# Minibinder variants against a thioredoxin-dependent peroxiredoxin

The target is a thioredoxin-dependent peroxiredoxin.

Target sequence: MSTSDTKTANSPQLPQTGKQAPAFKLLDQRGEPVSLADFKGKKHVVLYFYPKAMTPGCTVQACGLRDSQSELEALDTVVLGVSPDPVARLQKFIDKEELNFTLLSDEDHAIAEKYGAWGLKKFMGREYMGILRQTYIIDKQGKLQHVMDKVKTKTHHDDVISWIKENL

Starting binder: EESEEEEEEEELKNKKFFRYLQKRALREEKRGEYSGDDPEFSKKVLKLLKKFPKFSDYVLKDKELFDIVADLYEMFLEEQ

All structures and outcomes here are computed rather than measured, with shifts in binding reflecting how a structure prediction model rates each variant's interface.

## Variant 1: M75W, E78W

Together, M75W and E78W are predicted to diminish binding sharply. In the starting binder's fourth helix, Met75 lies against the target's Pro56 and Gly57, while Glu78 hydrogen-bonds to the backbone and side chain of the target's Thr153. The variant cannot be placed reliably, so its contacts are unknown. The bulky indoles may not fit, and tryptophan cannot accept hydrogen bonds as a carboxylate does. The starting design remains the incumbent.

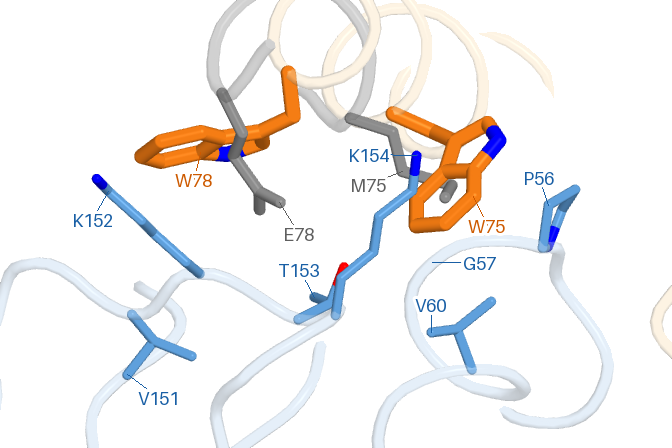
M75W and E78W near the target's Pro56, Gly57 and Thr153, with old side chains in gray, new ones in orange and target residues in blue. These views use one predicted model apiece and draw its polar contacts as dashes; the description keeps to bonds found in a majority of the models.

## Variant 2: S35Y, G36Q, F55V

With S35Y, G36Q and F55V, the design is expected to be a weaker binder. Loop residue Tyr35 still meets the target's Pro56, and Val55 in the third helix still meets its Met124. However, Gln36 only grazes the surface, where Gly36 made backbone hydrogen bonds to the target's Met54 and Lys96. The binder's Tyr34 also lets go of Lys96. The loop may need glycine's flexibility, although the smaller residue at 55 could contribute too.

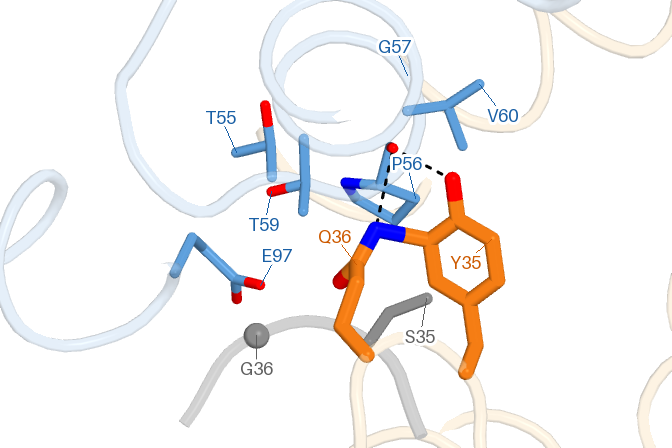
G36Q and S35Y by the target's Thr55, Pro56 and Glu97, with the old binder laid onto the new pose.

## Variant 3: D37N, K63L, D71F

A large predicted loss follows D37N, K63L and D71F, leaving no trustworthy model of the complex. In the incumbent, Asp71 of the fourth helix hydrogen-bonds to the target's Thr55 and the backbone of Gly57 and Cys58, and pairs with Arg133. A phenyl ring can do none of this, making it the likeliest cause. Asn37 also lacks the charge that paired with the target's Arg89, whereas the binder's Lys63 had no steady contact to lose.

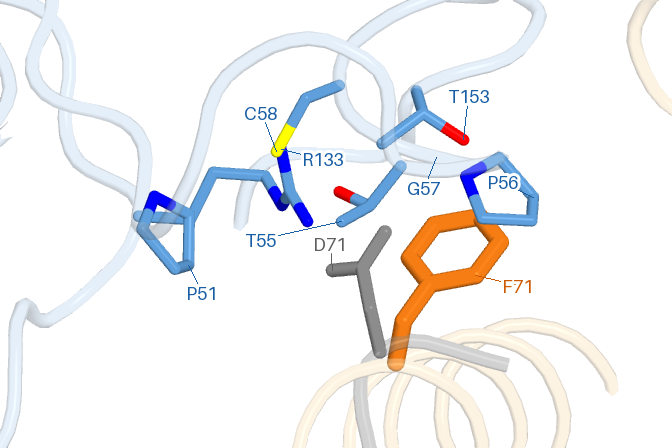
D71F among the target's Thr55, Gly57, Cys58 and Arg133.

## Variant 4: K13R, D37E, L60F

The combination of K13R, D37E and L60F is predicted to boost binding. The longer Glu37 keeps the loop's salt bridge to the target's Arg89 and also reaches Lys92 and Met54. In the third helix, Phe60 adds the target's Phe123 to leucine's contact with Arg126. Arg13, like the lysine before it, makes no steady contact.

Elsewhere, the binder's Glu10 gains a hydrogen bond to the target's Gly125 backbone and Asp57 pairs with Arg126, while the binder's Tyr34 and Glu64 release Lys96 and Arg89, respectively. Longer reach and aromatic packing plausibly help, but neither is isolated. This variant becomes the incumbent.

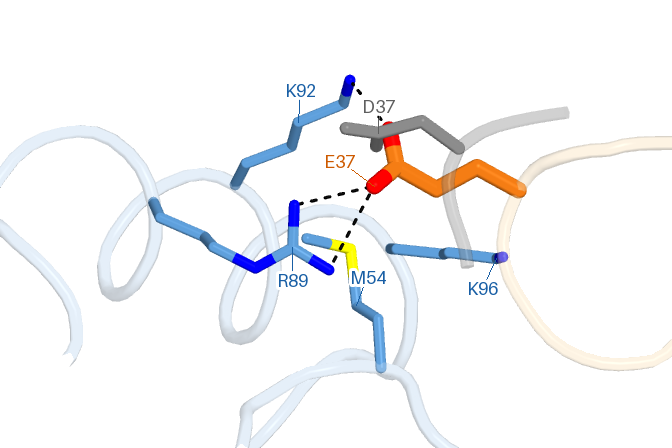
D37E beside the target's Met54, Arg89, Lys92 and Lys96.

## Variant 5: F55W, Y73V

The modelled interface deteriorates severely with F55W and Y73V, and the binder's position becomes uncertain. In the incumbent, Phe55 rests on the target's Met124, and Tyr73 in the fourth helix rests on its Phe123. Tryptophan may crowd the first site, while valine, short and less favorable in helices, may leave the second poorly covered.

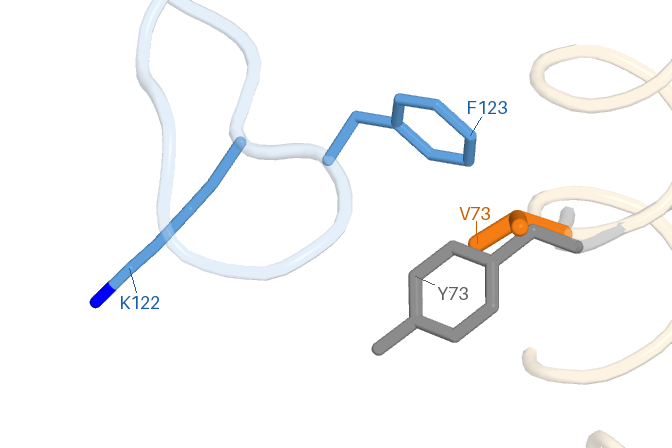
Y73V next to the target's Lys122 and Phe123.

## Variant 6: F66Y, L72I

Predicted binding is essentially unchanged by F66Y and L72I, both in the fourth helix. Tyr66 keeps the ring contacts with the target's Phe123 and Tyr128, and Ile72 keeps leucine's contact with its Pro56. The binder's Tyr34 regains the target's Lys96 and Phe60 picks up Met124, but Glu10 loses its bond to Gly125. These conservative changes seem tolerated, yet the incumbent stays.

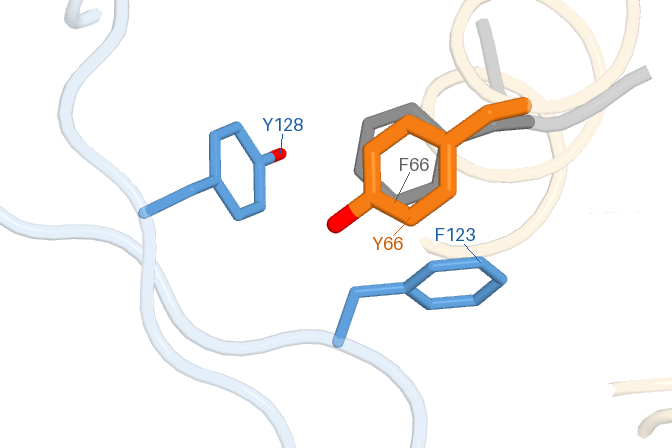
F66Y against the target's Phe123 and Tyr128.

## Variant 7: I68V, A70S

Introducing I68V and A70S yields a better predicted binder. Both sit in the fourth helix. Val68 retains isoleucine's contact with the target's Pro56, and Ser70 settles against its Phe123, which alanine only brushed. The helix may seat more closely, but no new hydrogen bond appears, and these small differences do not fully explain the result. Both changes join the incumbent.

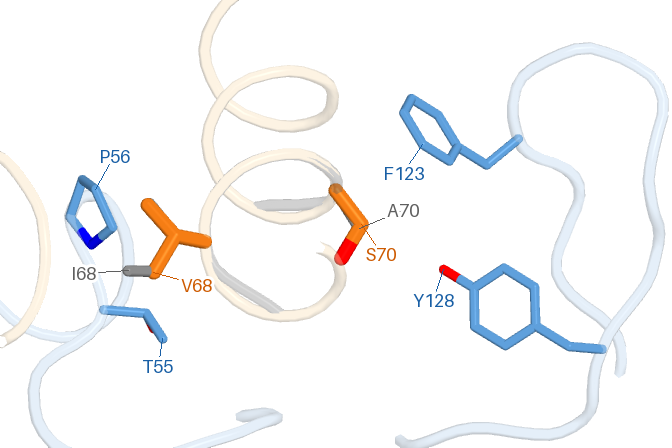
I68V and A70S with the target's Thr55, Pro56, Phe123 and Tyr128.

## Variant 8: E10Q, E74R, E78D

E10Q, E74R and E78D bring a steep predicted loss. In the first helix, Gln10 touches the target's Met124 and Gly125 but gives up the salt bridge to Lys122 and the hydrogen bond to Gly125. In the fourth, Arg74 forfeits glutamate's pairing with the target's Lys121 and Arg133, and the shorter Asp78 touches Lys152 without bonding to Thr153. Weakening or reversing the acidic contacts probably suits this basic surface poorly.

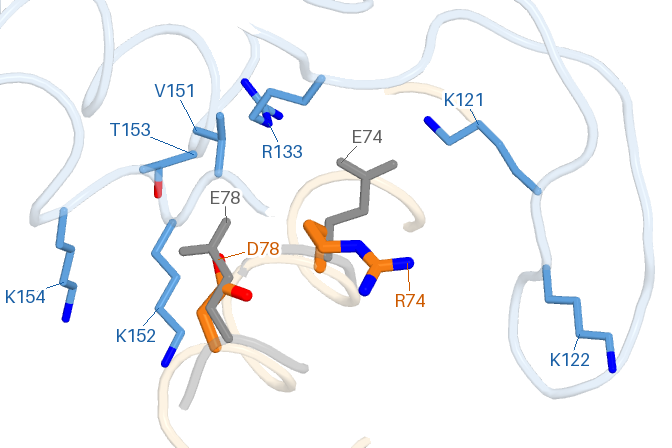
E78D and E74R near the target's Lys121, Arg133, Lys152 and Thr153.

## Variant 9: E2L, S56K

The modelled interface is about as good with E2L and S56K as without them. Leu2, near the binder's N-terminus, drops the salt bridge to the target's Lys122, and Lys56 in the third helix lies on its Met124 as serine did. The binder's Asp57 also parts from the target's Arg126. These ion pairs appear dispensable, perhaps because water competes for them. The incumbent is retained.

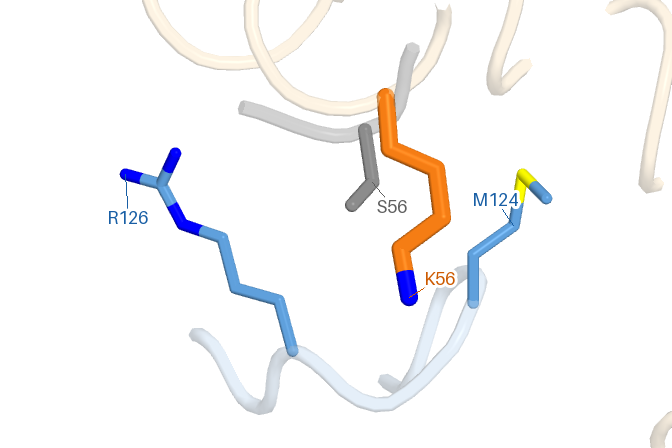
S56K beside the target's Met124 and Arg126.

## Variant 10: K16R, V69A

Combining K16R with V69A gives a poorer predicted binder. Position 16 in the first helix has no stable target contact before or after. Ala69 still touches the target's Phe123, but offers less nonpolar surface than valine, which may explain the decline. The binder's Phe17, Gly36 and Val59 gain contacts, evidently without compensating, while its Ser56 and Asp57 lose theirs.

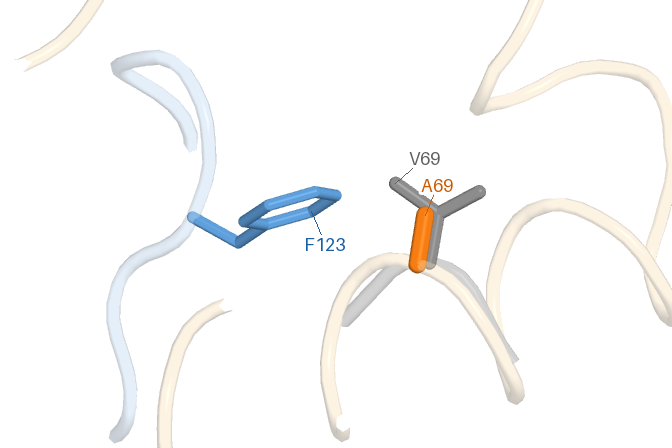
V69A next to the target's Phe123.

## Variant 11: R24Y, D57E, E79F

No clear predicted gain or loss comes from R24Y, D57E and E79F. Tyr24 in the first helix leans on the target's Pro56, which arginine scarcely reached. Glu57 loses the pairing with the target's Arg126, and Phe79 replaces the salt bridge to its Lys154 with nonpolar contact. Binder residues 34 to 36 also engage more closely. The effects may cancel or each be small, and none of the changes is kept.

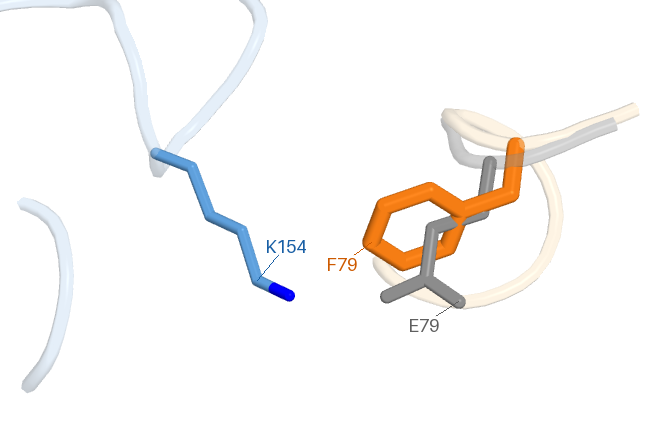
E79F alongside the target's Lys154.

## Variant 12: E74L, M75K, E78D

With E74L, M75K and E78D, all in the fourth helix, the design is expected to be a much weaker binder. Leu74 cannot pair with the target's Lys121 or Arg133. Lys75 keeps methionine's contact with the target's Pro56 but loses Gly57, and adds positive charge near a basic region. Asp78 still hydrogen-bonds to the target's Thr153, but no longer to its backbone. As in variant 8, disturbing Glu74 and Glu78 together appears costly.

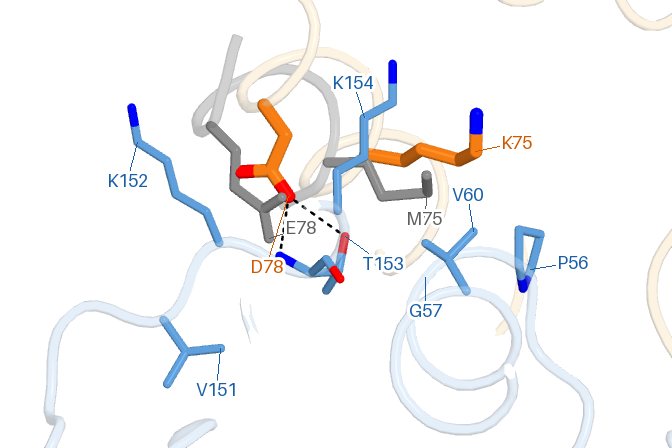
E78D and M75K near the target's Pro56, Gly57, Lys152 and Thr153.

## Variant 13: E2Y, N14R, F60V

The changes E2Y, N14R and F60V are predicted to diminish binding. Tyr2 loses the link to the target's Lys122, while Arg14 and Phe17 in the first helix gain contact with its Met124. Val60 still meets the target's Arg126 but falls short of Phe123. Because variant 9 tolerates losing Glu2, the missing ring at 60 is the more likely cause.

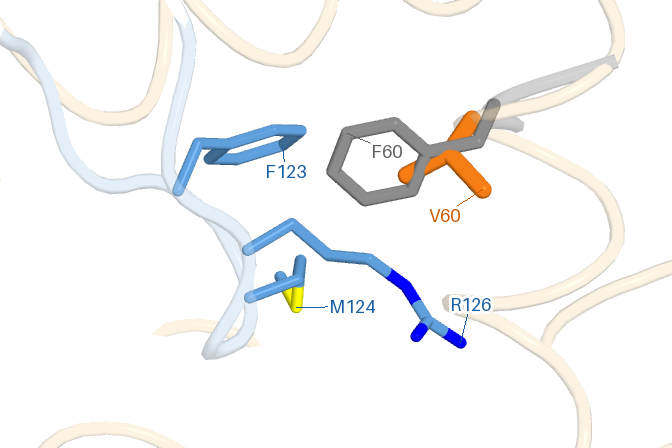
F60V with the target's Phe123, Met124 and Arg126.

## Variant 14: E2I, D57F

The modelled interface deteriorates under E2I and D57F. Ile2 no longer holds the target's Lys122, and Phe57 merely skims its Arg126. The same salt bridges vanish in variant 9 without a penalty, so the contacts do not explain this result well. Exposing a hydrophobic ring with little to cover may be unfavorable.

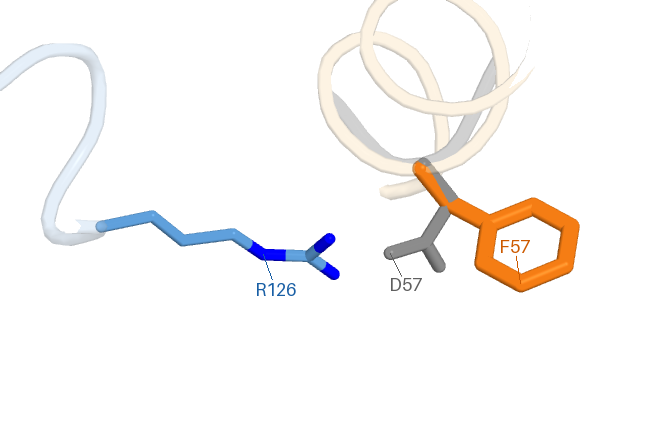
D57F beside the target's Arg126.

## Variant 15: E2T, G36A, F60L

A predicted loss accompanies E2T, G36A and F60L. Thr2 leaves the target's Lys122, Ala36 loses glycine's backbone bond to Lys96, and Leu60 keeps Arg126 but gives up Phe123. The binder's Ser35 gains the target's Pro56, while Asp57 loses Arg126. The result fits earlier signs that glycine suits 36 and phenylalanine suits 60, without separating them.

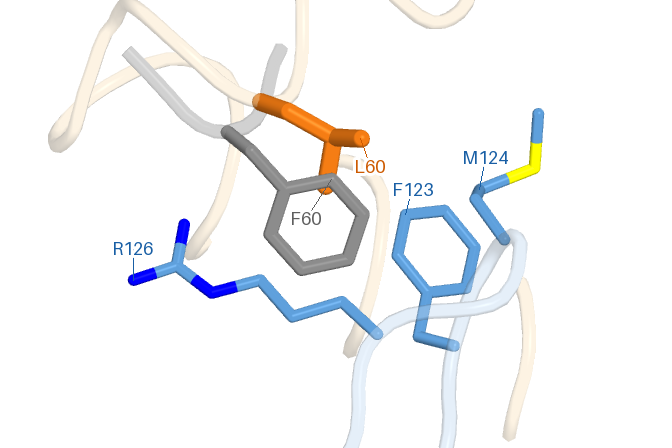
F60L near the target's Phe123, Met124 and Arg126.

## Variant 16: F18L, S56K

F18L with S56K leaves predicted binding about level. Leu18 in the first helix and Lys56 in the third both maintain their predecessors' contact with the target's Met124. A flexible methionine can plausibly accommodate leucine or the aliphatic stem of lysine. The incumbent stands.

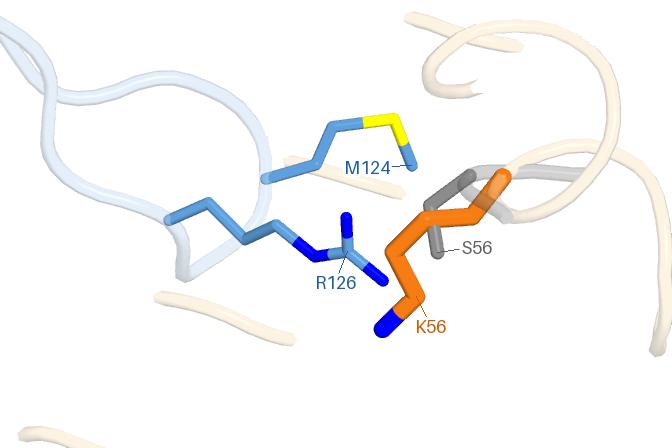
S56K with the target's Met124 and Arg126.

## Variant 17: E37R, F60E

Pairing E37R with F60E produces a far poorer predicted binder. Arg37 loses the contacts with the target's Met54 and Arg89 and brings a like charge close to its Lys96. Glu60 forms a salt bridge with the target's Arg126 but abandons Phe123. The new ion pair apparently cannot offset the repulsion and lost aromatic packing.

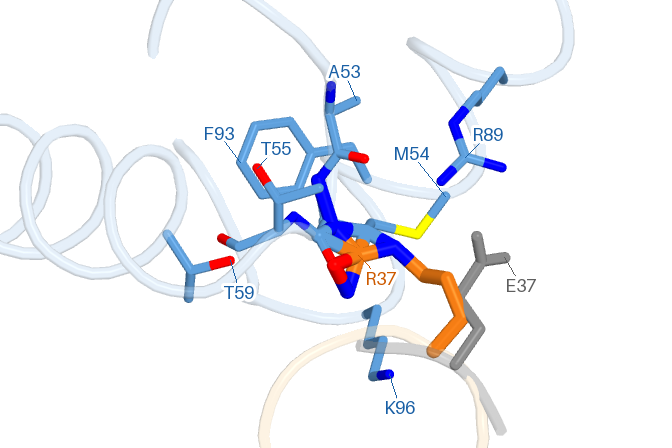
E37R among the target's Met54, Arg89 and Lys96.

## Variant 18: F17L, F55I, E74L

F17L, F55I and E74L are predicted to diminish binding greatly, and no dependable arrangement of the complex emerges. The changes remove binder rings that rested on the target's Phe123 and Met124, along with the carboxylate that engaged its Lys121 and Arg133. Every variant replacing Glu74 fares badly, which implicates that position, though the lost rings may share responsibility.

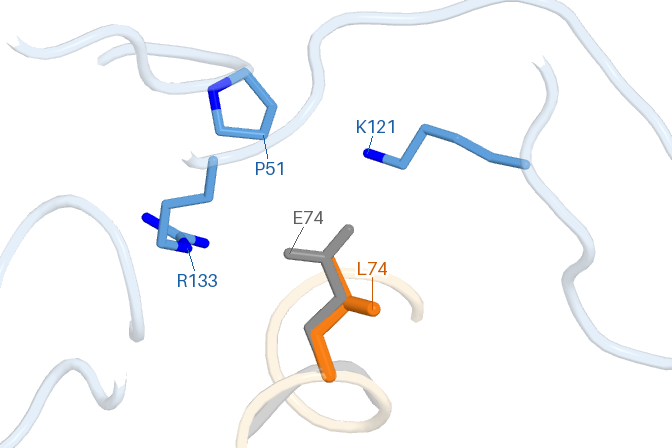
E74L near the target's Pro51, Lys121 and Arg133.

## The final design

The best design is variant 7, which carries K13R, D37E, L60F, I68V and A70S. Its interface is confidently modelled, and it is expected to be a much stronger binder than the starting design.

Final binder: EESEEEEEEEELRNKKFFRYLQKRALREEKRGEYSGEDPEFSKKVLKLLKKFPKFSDYVFKDKELFDVVSDLYEMFLEEQ

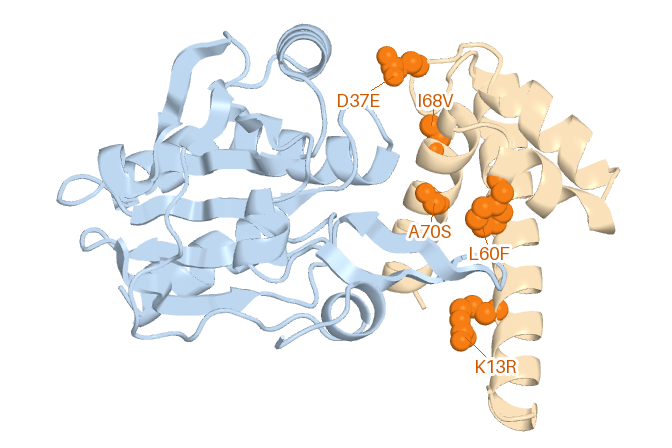
The whole final complex, with the target in pale blue, the binder in pale orange and side chains that differ from the start as orange spheres.

## What the predictions favor

The predictions favor acidic side chains facing the target's polar and basic groups: Asp71 at Thr55, the Gly57 and Cys58 backbone and Arg133; Glu74 at Lys121 and Arg133; Glu78 at Thr153; and Glu37 at Arg89.

They also favor close packing around the target's Phe123, supplied by the binder's aromatic residues at 17, 60, 66 and 73, with Val69 and the small Ser70. The target's Met124 suits the binder's Phe55, while its Pro56 takes aliphatic side chains such as Val68, Leu72 and Met75. Glycine appears preferable at binder position 36.

Binder positions 2, 18, 24, 56 and 79 tolerate at least some substitutions. Changes to avoid include positive charge at 37, 74 or 75, loss of the carboxylate at 71 or 74, a shorter acid at 78, tryptophan at 55, 75 or 78, phenylalanine at 57, and smaller side chains at 60, 69 or 73. Because every variant combines changes, these preferences for individual positions remain inferences.